# Redesigning a minibinder against speckle-type POZ protein

The target is speckle-type POZ protein from Araneoidea.

Target sequence: MDLGSMLQDNSLSDVKLCAESETFPAHWFMLSARSPVFRAMFQSDMKERARDRIVIEDLKPDTVRRMLHFMYTDSLEELEWETASDLYVAAEKYQIMTLKDKCSSFLKSNLSLSNACEILLLSDLLQDKELKSIVQGFILKNDKSVINSSDWELLMKDNLQLAAETMLLRFEE

Starting binder: MSEEKKKLKEEFKEVLEEIKEVEAEEEDSDGDDDDKFAAKLRKKKLREIFIKIYDRLWEVLKKEEDQ

Predicted structure:
């Protein structure tokens, strides 16, 4: 039986991930093997080892489902930039570096005028210097279109320092 | 033209340092409503200055492209 099949039919499930009103049966062995964060949860306090539920308050159910799919199969279903952004946050939270790298690469490849400011904010929040530099470069190449956008107005309102730092790069040459 | 760009860069750096200062003060606020309102006004004014410097930079860069 392959690992993807174990996830689908819940064979030998010993833990449930709970996101909102949805639950996802899983296996501590797989979670621990793919995530240092889940491994630490398993190895700590005896009470935590006895728990059969992990409540995830900050991720959407679809994000948890896609994260589990990746952990078991090492493959990703078709992505859109919003889904990749959600998975990128999840991958950072649970330190699933191969997933983080794939999501970062997808975001780099799917940069657009409509998502650049949001991806900039995300890259800064998660301290991804490579992605941040690439997004800043994209914004500077397209600065006429970006600075007139409502997304840029929101960036300046919500994180004026990040907007200013990005524009300071315009003076480097 | 490079002289004007250099002046704009220095103005921009000064505004950026002031933005950092205001944001640091805002995070250190003990919840005094007058201090929060003052910080909000300073940030709004700094945003207006930033936009003006950026507009001037944009004009300089257009001249360089028209060379």
């Amino acid at each position: 039986m392959d690992l993807g099949s174990m996830l689908q039919d819940n064979s030998l499930s010993d833990v449930k991930l709970c996101a909102e009103s949805e639950t996802f049966p899983a296996h501590w062995f797989m979670l621990s093997a793919r995530s240092p964060v889940f491994r630490a949860m398993f190895q700590s306090d005896m009470k935590e080892r006895a728990r059969d539920r992990i409540v995830i308050e900050d991720l959407k159910p679809d994000t948890v489902r896609r994260m589990l799919h990746f952990m078991y199969t090492d493959s990703l279903e078709e992505l859109e930039w919003e889904t990749a952004s959600d998975l990128y946050v999840a991958a950072e939270k649970y330190q699933i570096m191969t997933l983080k790298d794939k999501c970062s690469s997808f975001l780099k490849s799917n940069l657009s005028l409509s998502n650049a400011c949001e991806i900039l904010l995300l890259s800064d929040l998660l301290q991804d210097k490579e992605l941040k530099s690439i997004v800043q470069g994209f914004i500077l190449k397209n600065d006429k279109s970006v600075i007139n956008s409502s997304d840029w107005e929101l960036l300046m309102k919500d994180n004026l320092q990040l907007a200013a730092e990005t524009m300071l790069l315009r003076f480097e040459e | 033209m490079s002289e004007e760009k250099k002046k704009l860069k220095e103005e921009f750096k000064e505004v950026l340092e002031e933005i950092k200062e205001v944001e640091a003060e805002e995070e250190d606020s003990d919840g005094d409503d007058d201090d929060k309102f003052a910080a909000k006004l300073r940030k709004k004014k700094l945003r207006e200055i930033f936009i003006k410097i950026y507009d001037r930079l944009w004009e300089v860069l257009k001249k360089e492209e028209d060379q």

Nothing here was measured: all structures and all effects on binding are computed predictions.

## 1. Mutant L57Y

For L57Y, the predicted outcome is no change in affinity. Leu57, on the binder's second helix, rests against target Arg170 and Phe171, and tyrosine keeps both partners. The site seems to have room for a ring without rewarding one, so the starting design remains the parent.

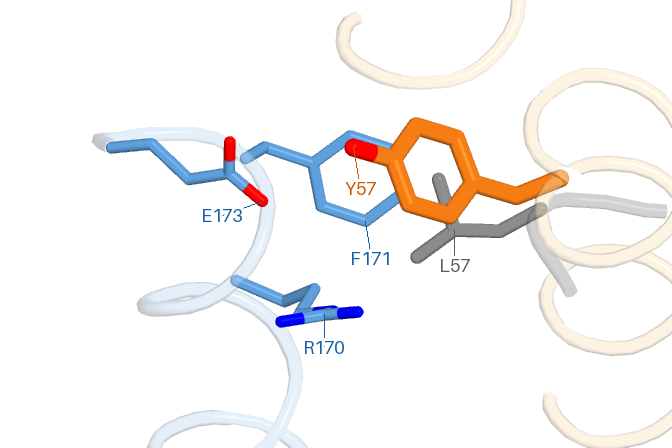
The L57Y change beside target Arg170, Phe171 and Glu173, with the old side chain gray, the new one orange and target residues blue. Dashes in these pictures mark polar contacts in a single prediction; the text counts only contacts that most of the models share.

## 2. Mutant I51L

With I51L, predicted binding stays put. Either isomer at this second-helix position meets target Met156, as expected of similar nonpolar side chains. Binder Leu16 also picks up target Gln161, without evident benefit, and the parent stands.

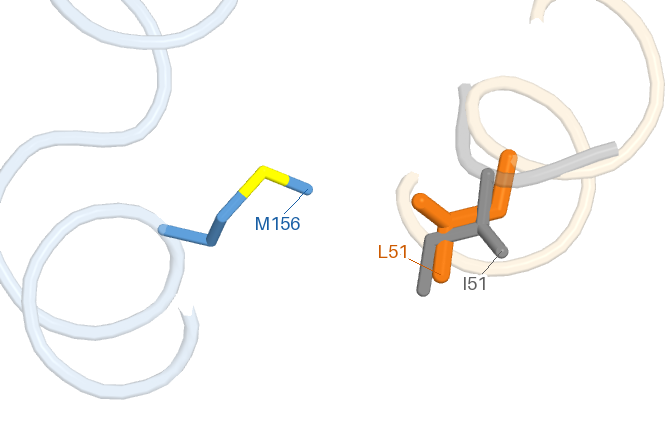
The I51L change next to target Met156.

## 3. Mutant W58V

The binder bearing W58V is predicted to perform like the parent. Trp58, on the second helix, lies against target Asp143 and Lys144, whereas the shorter valine has no lasting partner. The large ring apparently contributes little beside these charged residues. The change is not kept.

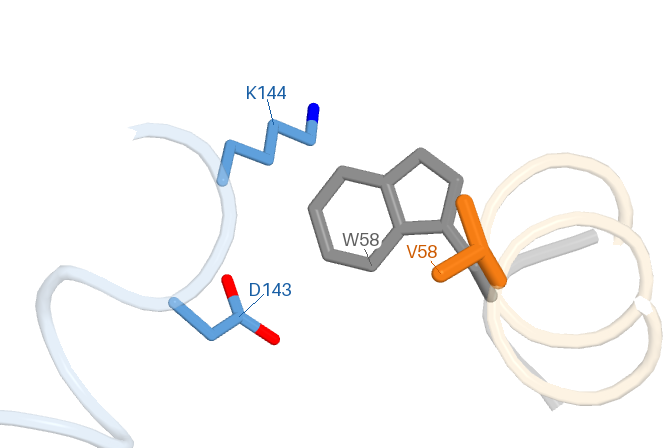
The W58V change near target Asp143 and Lys144.

## 4. Mutant I51L/L57M

Swapped into the parent, I51L/L57M does not alter modelled binding. Leu51 holds on to target Met156, while Met57 retains Phe171 but loses Arg170. Elsewhere, binder Lys9 forms a salt bridge with target Glu172, and binder Lys43 reaches Leu160. These shifts bring no net advantage, and neither change is retained.

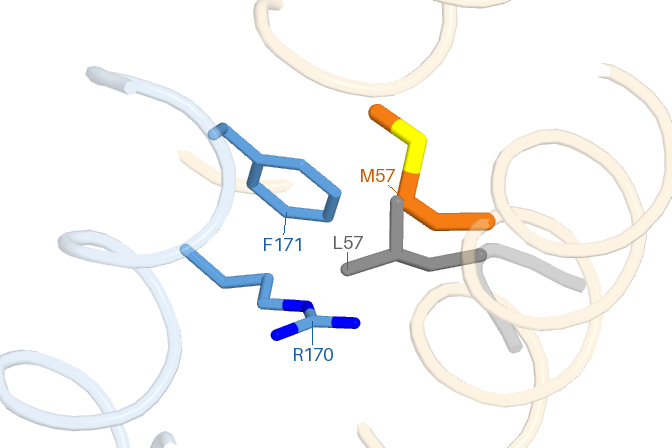
The L57M change with target Arg170 and Phe171.

## 5. Mutant F50H

The prediction for F50H is unchanged affinity. From the second helix, Phe50 covers target Met156, Ala164 and Met167; histidine keeps only Ala164. A smaller, more polar ring is thus tolerated on this nonpolar patch, but the parent keeps phenylalanine.

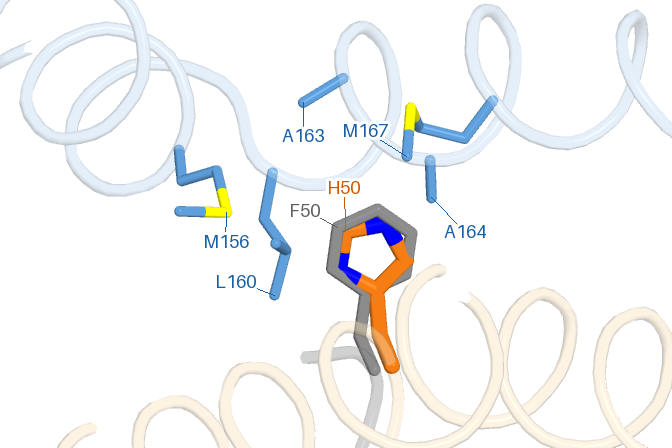
The F50H change among target Met156, Leu160, Ala163, Ala164 and Met167.

## 6. Mutant F50R

With F50R, predicted binding drops sharply, and the binder can no longer be placed reliably. Arginine presumably brings a charge into the methionine and alanine patch, where shedding water is costly. Histidine, being compact and mostly neutral, would escape much of that cost. The parent stands.

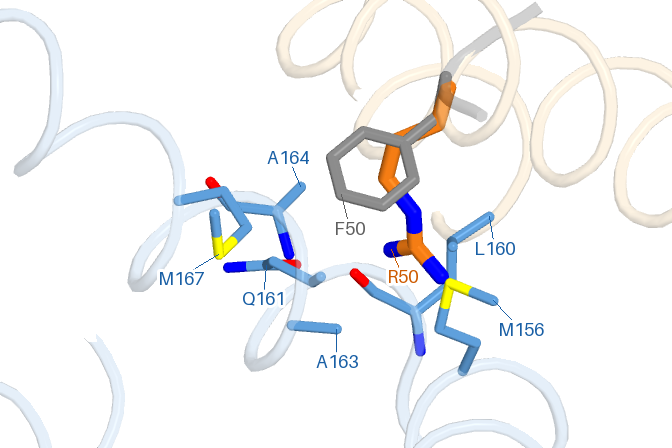
The F50R mutant laid onto the parent's pose, near target Met156, Ala164 and Met167.

## 7. Mutant D33G/R47G

The binder bearing D33G/R47G outperforms the parent in prediction and replaces it. Both positions belong to the second helix, and residue 33 makes no steady contact before or after. Arg47 leans on target Met156 and Leu160, which glycine only grazes. Meanwhile, binder Glu23 gains a hydrogen bond to the Leu160 backbone, and binder Trp58 leaves Asp143. Removing arginine may let the first helix settle closer, but the two changes cannot be credited separately.

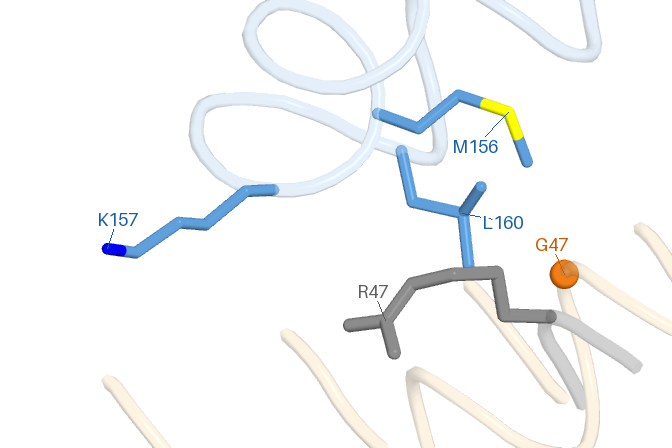
The R47G change beside target Met156, Lys157 and Leu160.

## 8. Mutant I19V/K20E/F50Y/Y54L

Introducing I19V/K20E/F50Y/Y54L severely impairs predicted binding, leaving no dependable complex. In the parent, first-helix Ile19 meets target Leu160 and Gln161, and Lys20 also meets Gln161. Second-helix Tyr54 hydrogen-bonds to target Asp143 and touches Ile147, Met167 and Arg170. Leucine cannot make that bond, valine shortens a contact, glutamate reverses a charge, and Tyr50 adds a hydroxyl near nonpolar residues. Any of these could contribute, and all are discarded.

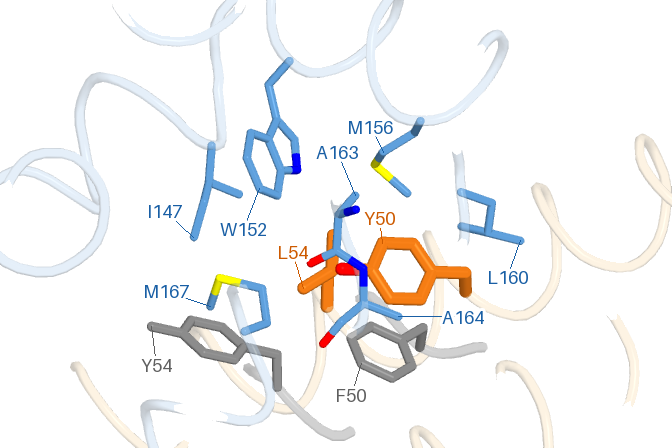
The F50Y and Y54L changes near target Ile147, Met156, Ala164 and Met167.

## 9. Mutant K9Q/F12M/G47T/F50G

For K9Q/F12M/G47T/F50G, the predicted outcome is a large loss of affinity, with no trustworthy placement. On the parent's first helix, Lys9 touches target Phe171 and pairs with Glu172, while Phe12 contacts Met167, Leu168 and Phe171. The mutant gives up that salt bridge and the rings at 12 and 50, while adding bulk at 47. Weakening both helices at once is a plausible cause. The parent stays.

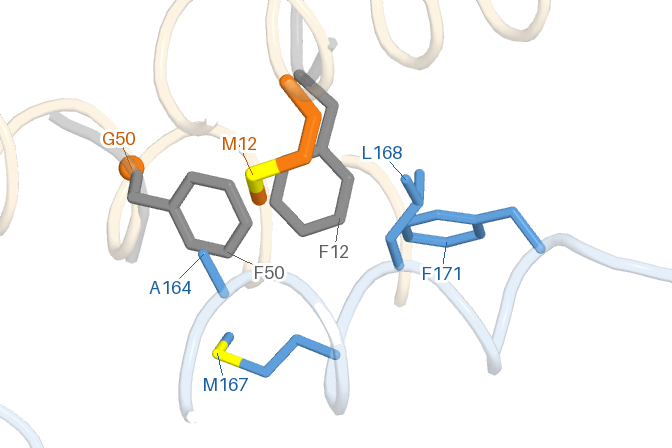
F12M and F50G laid onto the parent's pose, with target Ala164, Met167, Leu168 and Phe171.

## 10. Mutant M1Y/K5A/K20F/E23Q

With M1Y/K5A/K20F/E23Q, modelled binding falls steeply and the binder's position becomes uncertain. The parent's Met1 has no steady partner, and Lys5 just brushes target Glu173. Lys20 contacts target Gln161, and Glu23 hydrogen-bonds to the backbone of Leu160 and Gln161. A bulky ring and a lost charge might disturb this polar edge, though neither is tested alone. Nothing is kept.

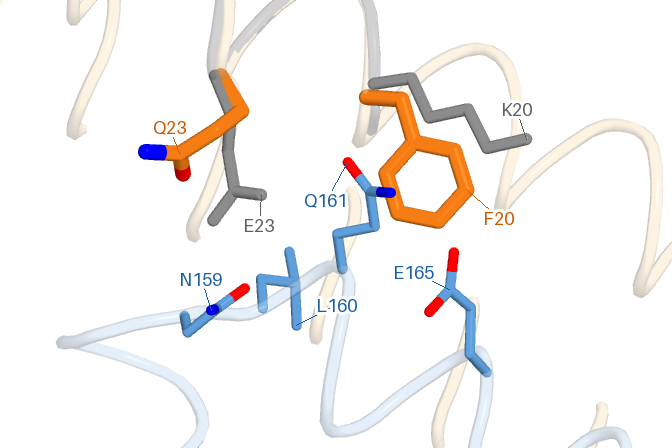
E23Q and K20F laid onto the parent's pose, near target Asn159, Leu160, Gln161 and Glu165.

## 11. Mutant F12K/L16G/D55N/L61M

The binder bearing F12K/L16G/D55N/L61M is predicted to fall far short of the parent, and no reliable complex emerges. Lys12 would put a charge against the nonpolar target patch around Leu168. Gly16 removes the side chain touching target Glu165 and may loosen the first helix. On the second helix, Asn55 cannot keep aspartate's salt bridge to target Lys144, while the swap at 61, beside Arg170, looks milder. The set is dropped.

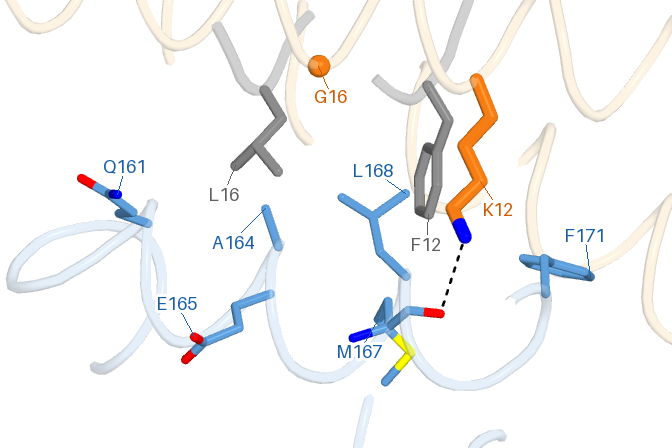
The F12K and L16G changes facing target Glu165, Met167, Leu168 and Phe171.

## 12. Mutant F12K/K13L/F50Y/L61R

Placed in the parent, F12K/K13L/F50Y/L61R impairs predicted binding. The binder also docks differently. Lys12 trades the nonpolar patch for a salt bridge with target Glu92, and residue 13 now skims Gln127 instead of Leu168. Tyr50 contacts target Val37 and Lys93 and hydrogen-bonds to the backbone of Glu92 and Lys93, while Arg61 meets Leu125. The new contacts apparently fail to make up for the abandoned site, and the parent remains.

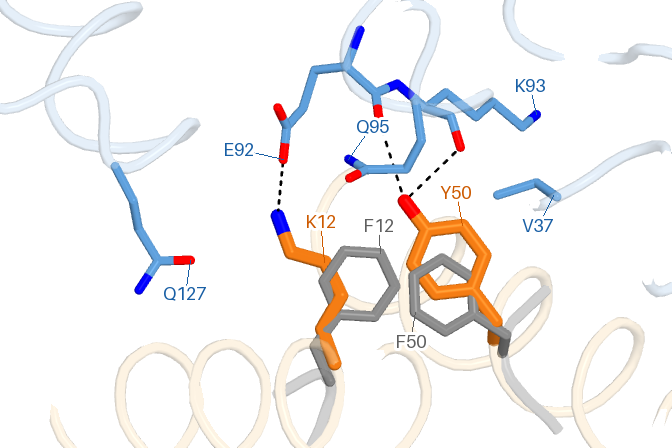
F50Y and F12K with the old binder laid onto the new pose, near target Val37, Glu92 and Lys93.

## 13. Mutant F12L/L16K/I19L/G47L

The prediction for F12L/L16K/I19L/G47L is a large loss of affinity, without a settled binding mode. Leucine keeps positions 12 and 19 nonpolar but reshapes them. Lys16 might pair with target Glu165, yet it replaces a hydrophobic contact, and Leu47 adds bulk near target Met156 and Leu160. The cause cannot be singled out, and the parent is retained.

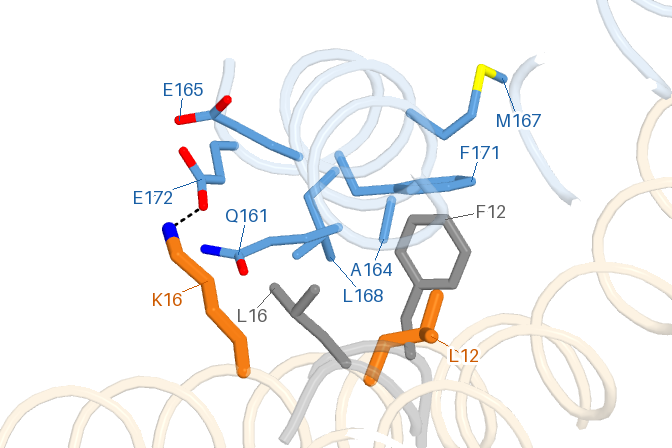
The F12L and L16K changes near target Glu165, Met167, Leu168 and Phe171.

## 14. Mutant F12H/K13E/K20N/G47R

With F12H/K13E/K20N/G47R, predicted binding goes down. His12 keeps phenylalanine's partners and adds a hydrogen bond to the target's Ala164 backbone. Glu13 rests on target Leu168, Asn20 hydrogen-bonds to Gln161, and Arg47 meets Met156, Lys157 and Leu160. However, binder Glu23 loses its hydrogen bonds to the target backbone. This fits the idea that arginine at 47 hinders that interaction, although polarity at 12 could also cost. The mutant is set aside.

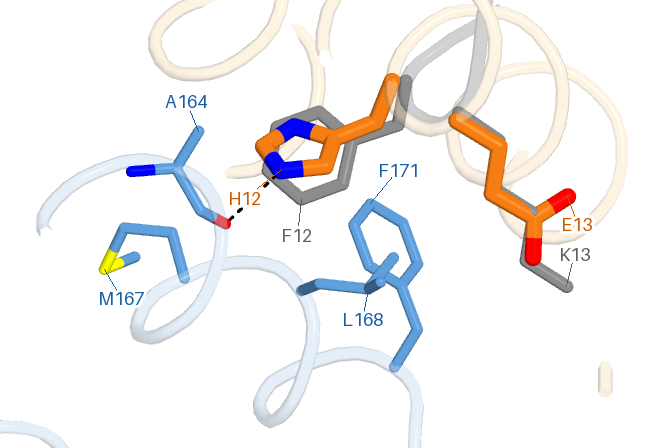
The F12H and K13E changes against target Ala164, Met167, Leu168 and Phe171.

## 15. Mutant K9P/I19E

The binder bearing K9P/I19E greatly underperforms the parent in prediction and cannot be positioned with confidence. Proline removes the salt bridge to target Glu172 and tends to break helices. Glutamate brings a charge to where isoleucine covers target Leu160. Either could explain the loss, and neither is kept.

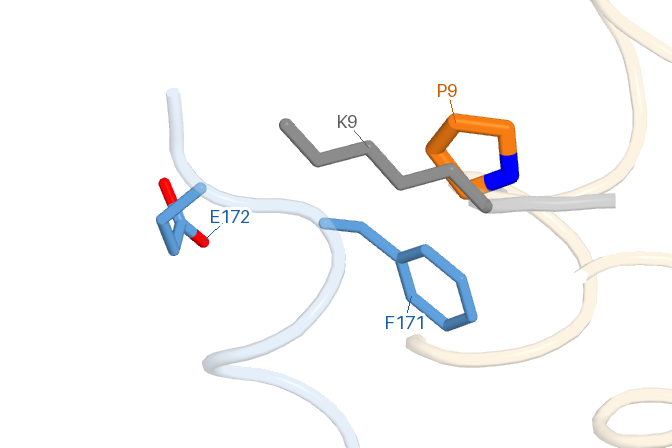
K9P laid onto the parent's pose, beside target Phe171 and Glu172.

## 16. Mutant F12L

Swapped into the parent, F12L boosts predicted binding and is carried forward. Leucine keeps target Leu168 and Phe171 but releases Met167. Binder Lys9 gains a hydrogen bond to the Phe171 backbone, and binder Trp58 regains Asp143. A smaller nonpolar side chain probably lets the helices seat better. The loss in mutant 13 therefore seems to stem from the accompanying changes or their combination with leucine.

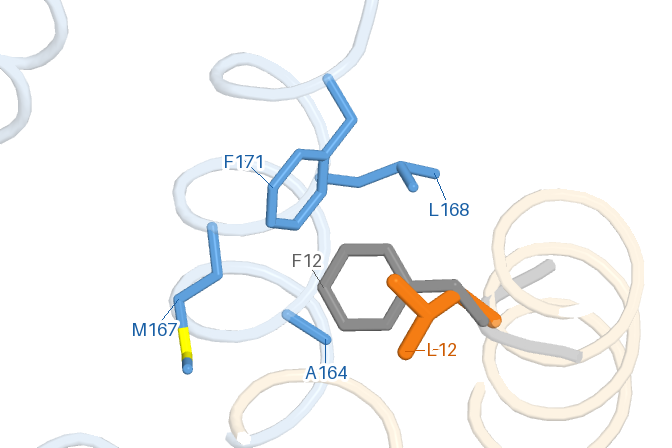
The F12L change with target Ala164, Met167, Leu168 and Phe171.

## 17. Mutant L16F/E23V/K43A/W58V

For L16F/E23V/K43A/W58V, the predicted outcome is a gain of affinity, making this the new parent. Where Leu16 touches only target Glu165, phenylalanine spans Gln161, Ala164, Glu165 and Leu168. Val23 gives up the backbone hydrogen bonds, showing they are dispensable here, and Ala43 nearly loses target Leu160. Val58 trades target Asp143, Lys144 and Arg170 for Phe171, and binder Tyr54 gains Arg170. The broad reach of Phe16 is an attractive explanation, but this mutant does not isolate it.

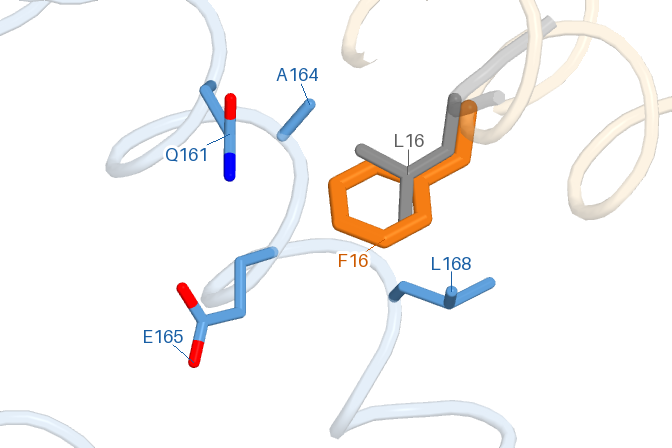
The L16F change across target Gln161, Ala164, Glu165 and Leu168.

## 18. Mutant M1K/L12Y

With M1K/L12Y, predicted binding drops heavily, and no convincing complex forms. Binder residue 1 has no steady contact in the parent, so suspicion falls on position 12. Tyrosine is larger and more polar than leucine and may crowd target Leu168 and Phe171, especially with binder Phe16 one turn away. The parent stands.

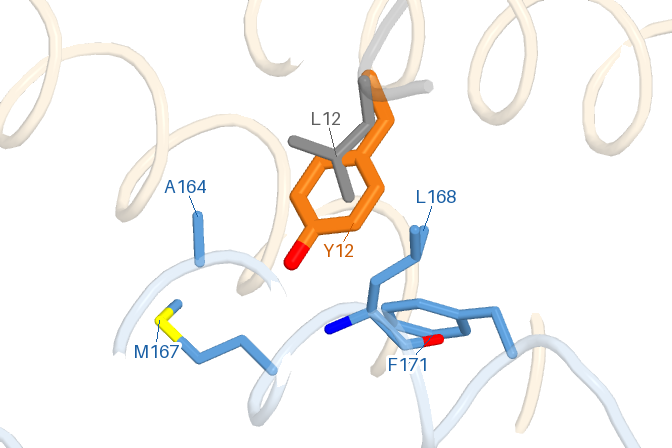
The L12Y change facing target Ala164, Met167, Leu168 and Phe171.

## 19. Mutant K9M/K13V/I19T/I51F

The binder bearing K9M/K13V/I19T/I51F is predicted to do far worse than the parent, with its placement unresolved. Met9 forfeits a salt bridge, now to target Glu173, and Val13 shortens the side chain touching Leu168. Thr19 adds polarity beside target Leu160, while Phe51 may crowd Met156 and Met167. Their shares in the loss are unknown, and none is adopted.

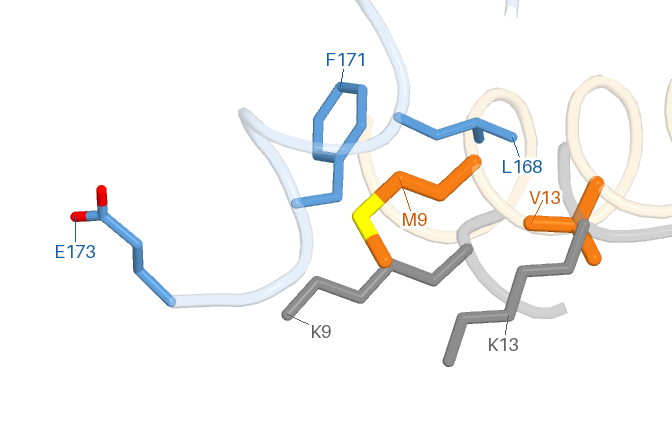
The K9M and K13V changes near target Leu168, Phe171 and Glu173.

## What the target wants from a binder

The best design is mutant 17, which differs from the start by F12L/L16F/E23V/D33G/K43A/R47G/W58V. It is predicted to bind far better, through a confidently modelled interface.

Final binder: MSEEKKKLKEELKEVFEEIKEVVAEEEDSDGDGDDKFAAKLRAKKLGEIFIKIYDRLVEVLKKEEDQ

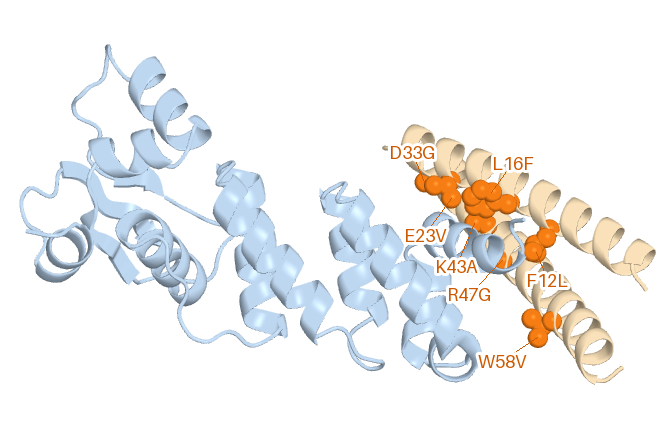
The whole final complex, with the target pale blue, the binder pale orange and the changed side chains as orange spheres.

The predictions favor nonpolar coverage of the target's helical surface from Met156 to Phe171. On the binder's first helix, this means a medium-sized leucine at 12 against target Leu168 and Phe171, a ring at 16 across Ala164 and its neighbors, and isoleucine at 19 over Leu160. Lysines at 9, 13 and 20 line the edge, with Lys9 pairing with target Glu173.

On the second helix, binder Phe50 and Ile51 cover target Met156, Ala164 and Met167, and Tyr54 extends from Ile147 to Phe171. Aliphatic residues at binder positions 57, 58 and 61 gather around target Phe171. Positions 51, 57 and 58 tolerate some variation, and the best design has small residues at 43 and 47.

The clearest thing to avoid is arginine at 50. Mutants with several changes also argue, less directly, against lysine or tyrosine at 12, polar residues at 19, and proline or glycine at contact positions of the first helix. Added contacts alone do not ensure better predicted binding; a close nonpolar fit appears to matter more.